The starting design was a 68-residue minibinder that laid two helices against tRNA(adenine(34)) deaminase.

Target sequence: MADAVVWLRQALELARENAVKGGRPFGAVVVKDGKVIATGVNEILKTNDPTSHAELNAIRQASTVLGTPRLNGCAIYASGQPCPMCLAAIHMSGITSVTYAYSNAEGEPFGLSSAAVYDQLARPLSEQSISARHLPLRFEDGEELYALWKRSTI

Starting design: NLEALDKAHDALLELTMELFEERNRIIEENGLSKKEVKEVYSFFSEPRDVIDKKSKEIIREYNELKAQ

In silico complex, binder last:
Amino acid sequence: MADAVVWLRQALELARENAVKGGRPFGAVVVKDGKVIATGVNEILKTNDPTSHAELNAIRQASTVLGTPRLNGCAIYASGQPCPMCLAAIHMSGITSVTYAYSNAEGEPFGLSSAAVYDQLARPLSEQSISARHLPLRFEDGEELYALWKRSTI
Amino acid sequence: NLEALDKAHDALLELTMELFEERNRIIEENGLSKKEVKEVYSFFSEPRDVIDKKSKEIIREYNELKAQ
Repeated sequence: MADAVVWLRQALELARENAVKGGRPFGAVVVKDGKVIATGVNEILKTNDPTSHAELNAIRQASTVLGTPRLNGCAIYASGQPCPMCLAAIHMSGITSVTYAYSNAEGEPFGLSSAAVYDQLARPLSEQSISARHLPLRFEDGEELYALWKRSTI
Repeated sequence: NLEALDKAHDALLELTMELFEERNRIIEENGLSKKEVKEVYSFFSEPRDVIDKKSKEIIREYNELKAQ
């Protein structure tokens, strides 16, 4: 628990620094075996990349440092509650421990909440504001794409 | 060896946290303008970037040895 406070404090200081420099106030730290293996800040305004969230940047860097897309055994410490995109990345990478300091409710008065996106994702796909269409197109030669892939890896 | 790399990482983390604390102390104690605050942040972020780079190198070496 004391170690968690240090890592969360680092994420908060990164967020403050980013904000002072004109960025959005978000920082993140990825830890494995008691070591800080990567950090990230929100770089959306610097890069115009809408996915450049602190957590996603830290995850990307952690995978590079460790040489693997699997981050099992890692924990992430974020200044703010992860948005749905970052939480999905946390799940898909195998991270199972997330600690954050500021909730979505605390960010809401400042336009920093992702609650509306969480609300959308809780709905069935057909009921979301995104128009998603399943069009089951197949190759004319009859080849099955996933079968091709499986046969190539066996 | 793994113990030496672990200690080096811990030392670099302590330096990182000390840089944050000293930056914050200077800002609190000196009545700085917005421009001066940004300059102090920039001044302290440069050595921290170097520390971060070295920490990543240590982690890479640590994991390579551990995998043996």

The binder's first helix ran from the target strand carrying Lys35 and Val36 to the target helix around Arg9, Gln10 and Glu13. Its second helix came back past the target's Val20, Lys21 and Glu17 and ended near Ile37, Val65 and the Asp33 loop. All structures here were computed, and every binding outcome was inferred from them rather than measured. Each variant was made from, and compared with, the best design so far, called the reference.

## L13M and S45W

Together, L13M and S45W reduced predicted binding. Met13 lay against the target's Val36, as leucine had. Trp45 replaced serine's hydrogen bond to target Lys21 with packing against Glu17 and Lys21, possibly a poor trade on so charged a surface, though either mutation could have been responsible.

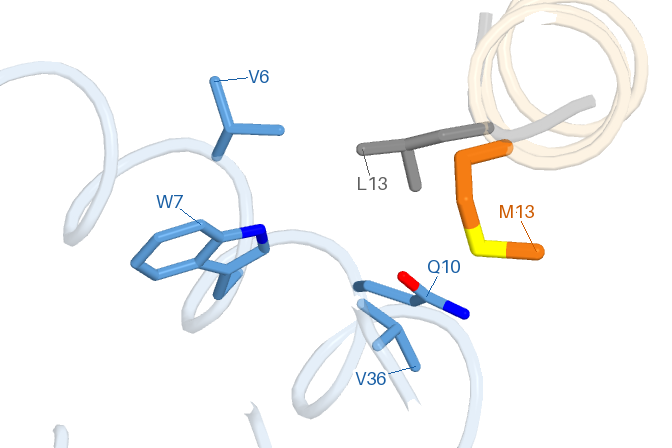
L13M, with the old side chain in gray, the new one in orange, and target Val6, Trp7, Gln10 and Val36 in blue. These views use one predicted model apiece and draw its polar contacts as dashes; the text counts only contacts that most of the models share.

## R48M

R48M scored below the reference. Arginine had formed a salt bridge with Glu17 on the target helix, whereas neutral methionine found no lasting partner. The binder's Ser45 picked up a hydrogen bond to that glutamate, apparently too little to replace the charge pair.

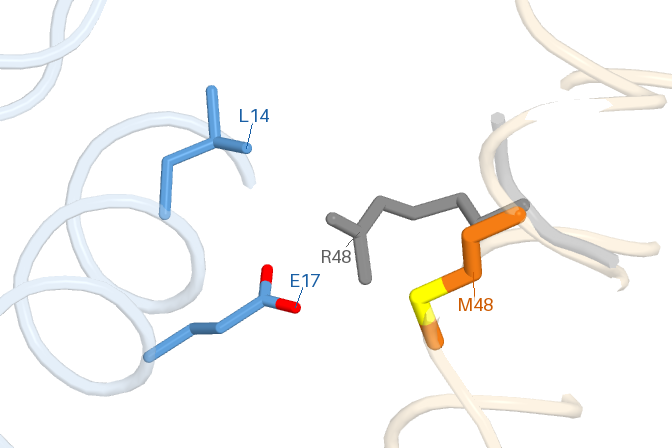
R48M beside target Leu14 and Glu17.

## M17S

M17S was predicted to impair binding. From the first helix, methionine had rested against the target's Arg9 and Gln10. Serine made no persistent contact, probably because it was too short to reach them.

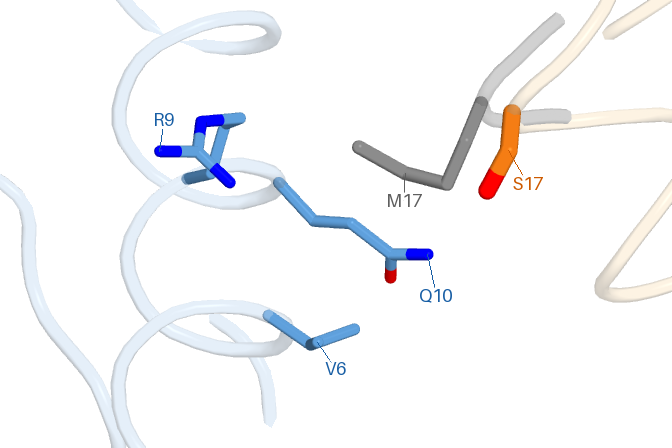
M17S with target Val6, Arg9 and Gln10.

## H9Y

Predicted binding was reduced by H9Y. Tyrosine kept histidine's hydrogen bond to the backbone of target Val36 and its contact with Lys35, but no longer packed against Val36. Binder Asp6 and Ile59 also lost some packing, suggesting that the larger ring disturbed how the helices sat.

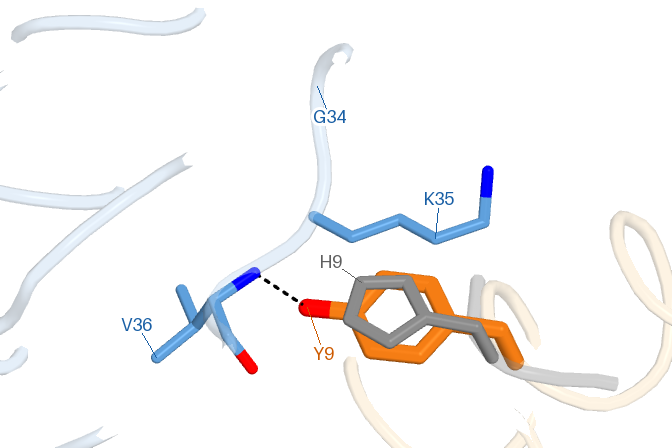
H9Y alongside target Gly34, Lys35 and Val36.

## Y41E and K56H

The variant carrying Y41E and K56H scored far below the reference. Tyr41 had covered the target's Arg16, Glu17 and Val20, and Lys56 had leaned on target Val65. Afterwards the binder could not be placed reliably. Exchanging a ring for an acid near target Glu17 was a plausible cause, but was not tested alone.

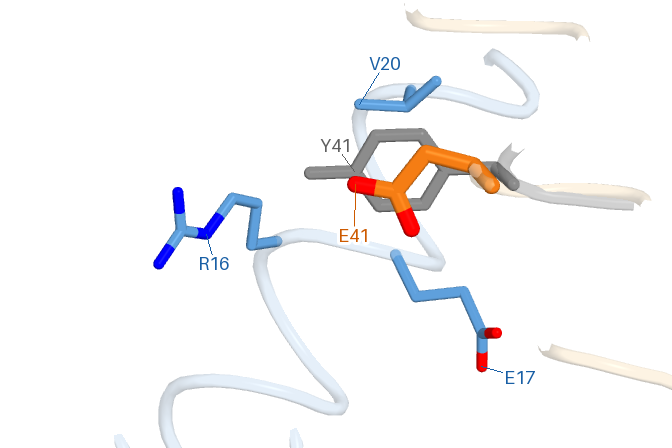
Y41E with target Arg16, Glu17 and Val20.

## D49E and V50A

D49E with V50A improved predicted binding, and both were carried forward. Neither second-helix position had made a stable target contact, and Ala50 still made none. Glu49, one methylene longer than aspartate, formed a salt bridge with target Lys21 despite lying near the like-charged Glu17. Binder Ser45 and Arg48 also gained packing against target Glu17 and Leu14, respectively. The bridge may have helped, as may alanine's preference for helices.

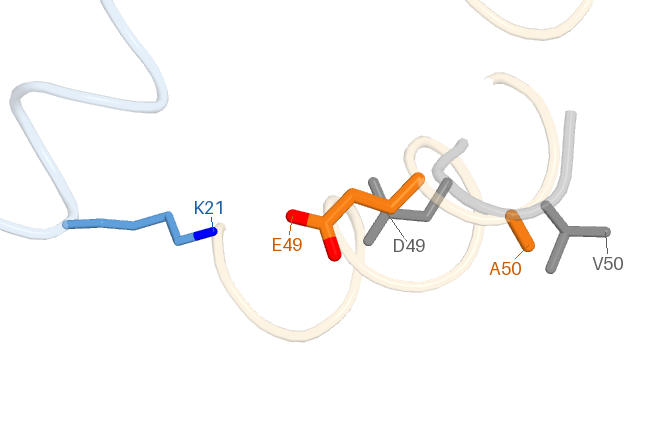
D49E and V50A, shown with target Lys21.

## F20V and K38I

Combining F20V and K38I sharply reduced predicted binding. Phenylalanine had spanned the target's Glu13 and Leu14, but valine reached only Glu13, and binder Met17 lost its packing as well. Position 38 only grazed target Val20 before and after, so the missing ring seemed the likelier cause.

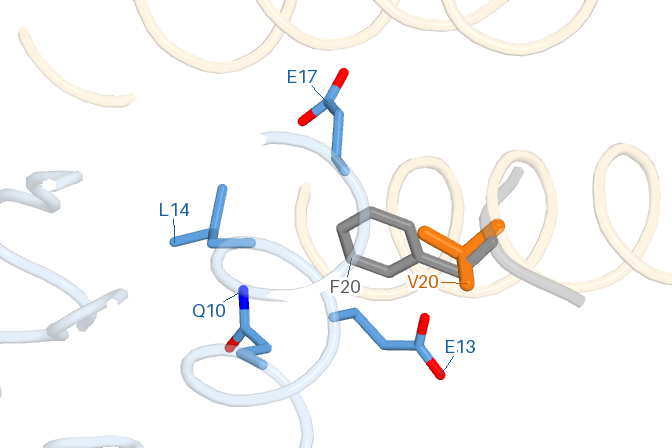
F20V with target Gln10, Glu13, Leu14 and Glu17.

## R48K and E49Q

R48K and E49Q together were predicted to impair binding severely. Lys48 preserved the salt bridge to target Glu17 but not arginine's packing against Leu14, while Gln49 gave up the bridge to target Lys21. Binder Phe20, Tyr41 and Ser45 also lost contacts. Keeping a positive charge at position 48 was not enough in this pairing.

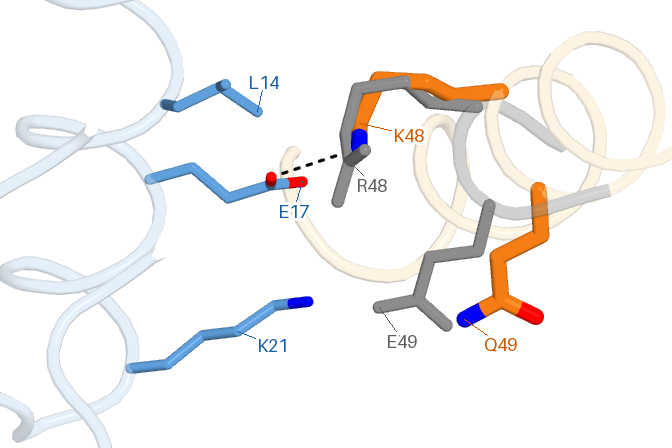
R48K and E49Q near target Leu14, Glu17 and Lys21.

## R48N

On its own, R48N scored far below the reference. Asparagine merely brushed target Glu17, losing both the salt bridge and the contact with Leu14. Taken with the methionine variant, this suggested that the site favored both length and positive charge.

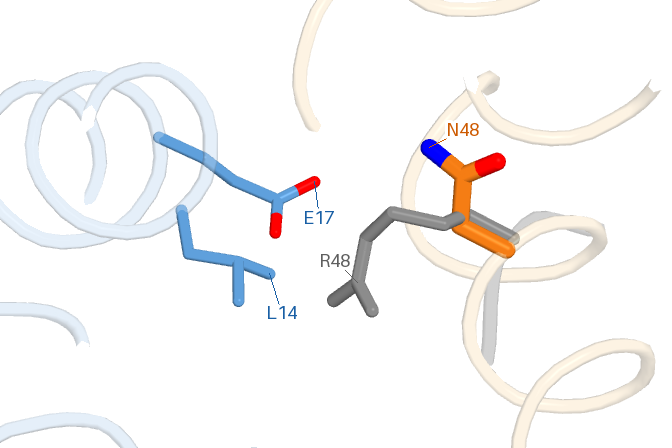
R48N beside target Leu14 and Glu17.

## Y41L and R60L

With Y41L and R60L, predicted binding was greatly reduced. The tyrosine had lain on the target helix and the arginine against target Val65, but the new complex was too uncertain for its contacts to be read. This again cast suspicion on the loss of Tyr41 without isolating it.

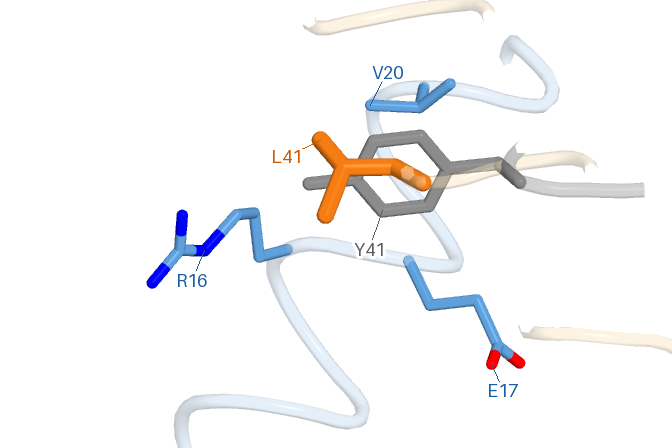
Y41L with target Arg16, Glu17 and Val20.

## N24L

N24L strongly reduced predicted binding. In the reference, this first-helix asparagine hydrogen-bonded to the target's Glu13 and Arg16. Leucine, similar in size but nonpolar, only skimmed Arg16, and packing by binder Met17 and Phe20 thinned. The amide probably helped hold this stretch in place.

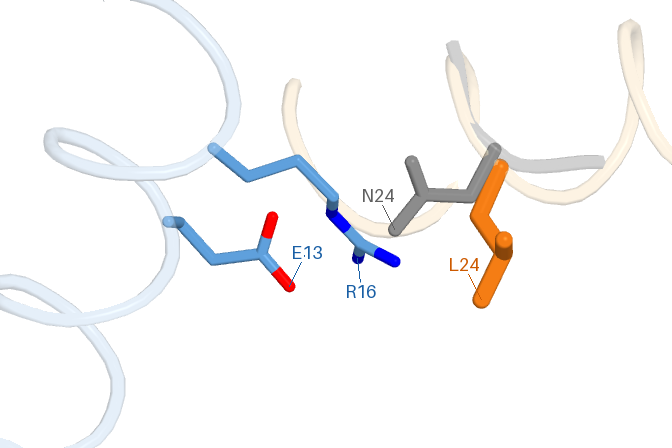
N24L next to target Glu13 and Arg16.

## R23P and R60K

The R23P and R60K variant scored far below the reference. Proline removed Arg23's salt bridge to target Glu13 and, lacking a backbone NH, may have distorted the first helix. Lys60 scarcely reached target Val65, where arginine had packed, so either mutation could have contributed.

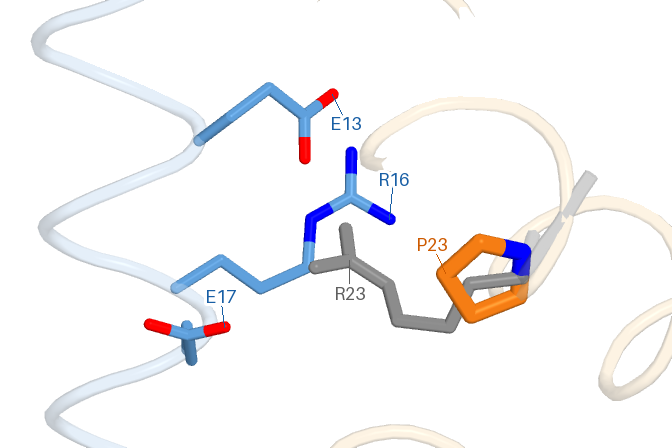
R23P with target Glu13, Arg16 and Glu17.

## L13Q

L13Q scored above the reference and took its place. Glutamine retained leucine's packing against target Val36 and added a hydrogen bond to Gln10, which seemed to suit a partly nonpolar, partly polar site. Target Lys35 gained a salt bridge with binder Asp10 while losing contact with binder Ile59 and Tyr62.

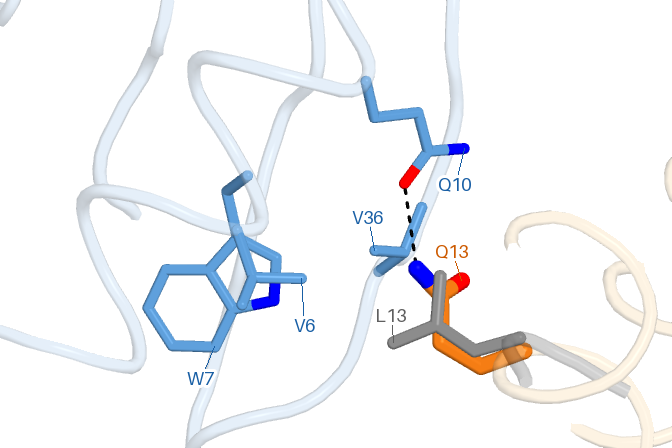
L13Q among target Val6, Trp7, Gln10 and Val36.

## R23H and R48L

Predicted binding was much reduced by R23H with R48L. These arginines had bridged to the target's Glu13 and Glu17, respectively, and without them no dependable binding arrangement emerged. That was consistent with the acidic face of the target helix needing positive partners.

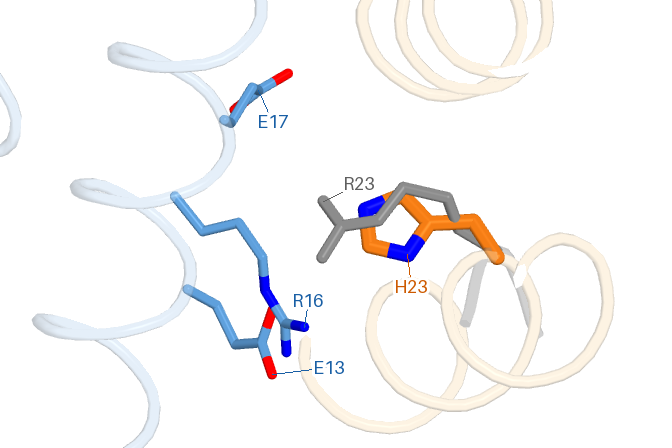
R23H near target Glu13, Arg16 and Glu17.

## H9S

H9S left predicted binding essentially unchanged and was not kept. Serine lost histidine's packing and its hydrogen bond to the backbone of target Val36, retaining only a glancing contact with Lys35. The contacts did not explain this tolerance, but it suggested that tyrosine's earlier cost came from bulk more than from lost packing.

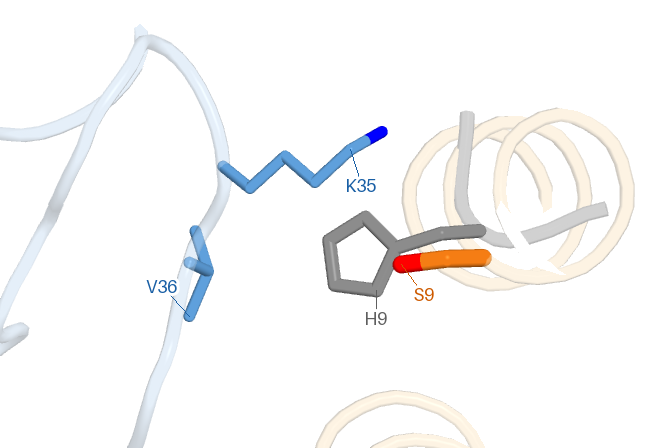
H9S alongside target Lys35 and Val36.

## F20E

F20E was predicted to impair binding greatly. Glutamate still lay against target Glu13 but lost the ring's contact with Leu14, and binder Gln13 and Met17 both let go of target Gln10. An acid was probably ill suited to covering a leucine flanked by glutamates.

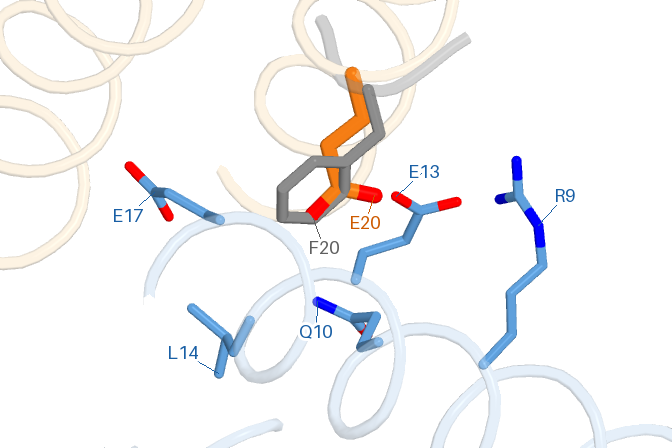
F20E with target Arg9, Gln10, Glu13, Leu14 and Glu17.

## D6N and Q13N

Pairing D6N with Q13N reduced predicted binding. Asn6 stayed against target Lys35 but could not form aspartate's salt bridge. Asn13, shorter than glutamine, hardly reached the target's Gln10 and Val36. Lost charge, lost reach or both could have accounted for the result.

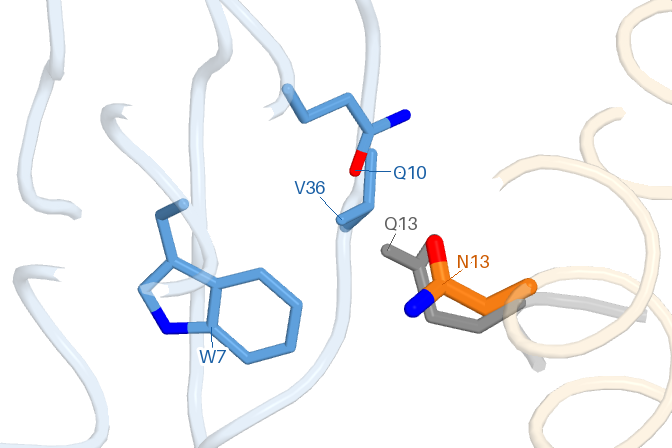
Q13N near target Trp7, Gln10 and Val36.

## I59V and N63F

I59V and N63F together were predicted to improve binding, and the variant became the reference. Val59 kept isoleucine's contacts with target Ile37 and Val65. Where Asn63 had only grazed the target's Val65 and Leu66, Phe63 settled against its Lys32, Asp33, Lys35, Ile37 and Leu66. Binder Tyr62 regained target Lys35, and binder Lys66 bridged to target Asp33, although the first helix lost some contact with the strand. The ring plausibly covered nonpolar side chains and lysine stems, but its effect was not separated from that of I59V.

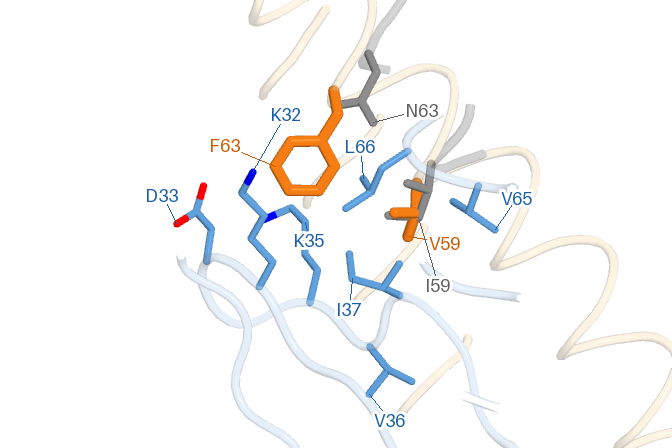
I59V and N63F with target Lys32, Asp33, Lys35, Ile37, Val65 and Leu66.

## V59F and R60E

V59F with R60E scored far below the reference. Phe59 added target Lys35 to valine's contacts, and Glu60 lay against target Val65 as arginine had. Elsewhere contacts came and went, with binder Lys56 losing a hydrogen bond to target Gln61. Crowding or the charge reversal may have mattered, but the contacts did not clearly explain so large a drop.

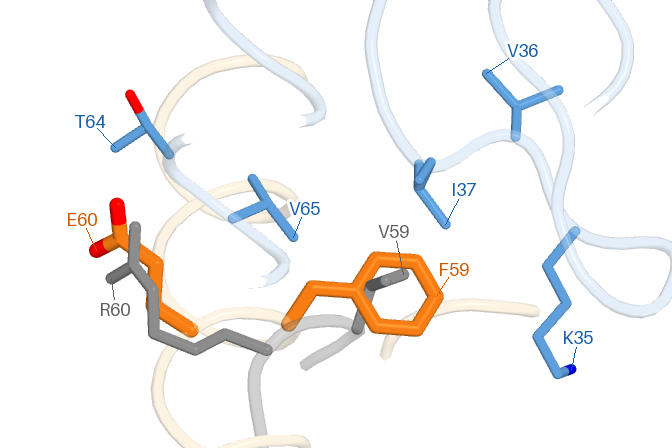
V59F and R60E with target Lys35, Val36, Ile37, Thr64 and Val65.

## The resulting design

The best design carried L13Q, D49E, V50A, I59V and N63F, and scored far above the start, with a confidently predicted interface.

Final sequence: NLEALDKAHDALQELTMELFEERNRIIEENGLSKKEVKEVYSFFSEPREAIDKKSKEIVREYFELKAQ

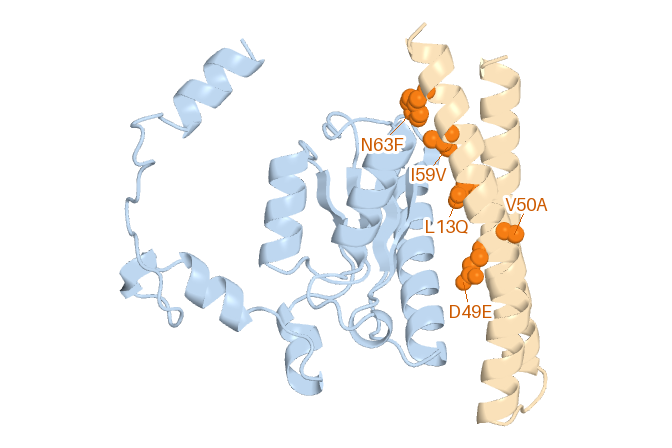
The whole final complex, with the target in pale blue, the binder in pale orange and the side chains that differ from the start as orange spheres.

Along the target's charged helix, the predictions favored a binder with arginine at 48 facing Glu17, a hydrogen-bonding amide at 24, an aromatic ring at 20 over Leu14, and a long side chain such as methionine at 17. Paired mutations gave less direct support for the binder's Arg23, Tyr41 and Glu49. Toward the target strand, they favored glutamine at 13, long enough to reach both Gln10 and Val36, and the combination of a compact hydrophobic residue at 59 with an aromatic one at 63. Position 9 tolerated serine, whereas tyrosine reduced predicted binding.

The predictions argued against shortening the binder's side chains at 17 and 20, placing an acid at 20, making 24 nonpolar or neutralizing 48. With the caution due to paired mutations, they also disfavored proline at 23, removing the ring at 41, and combining a bulky residue at 59 with an acid at 60.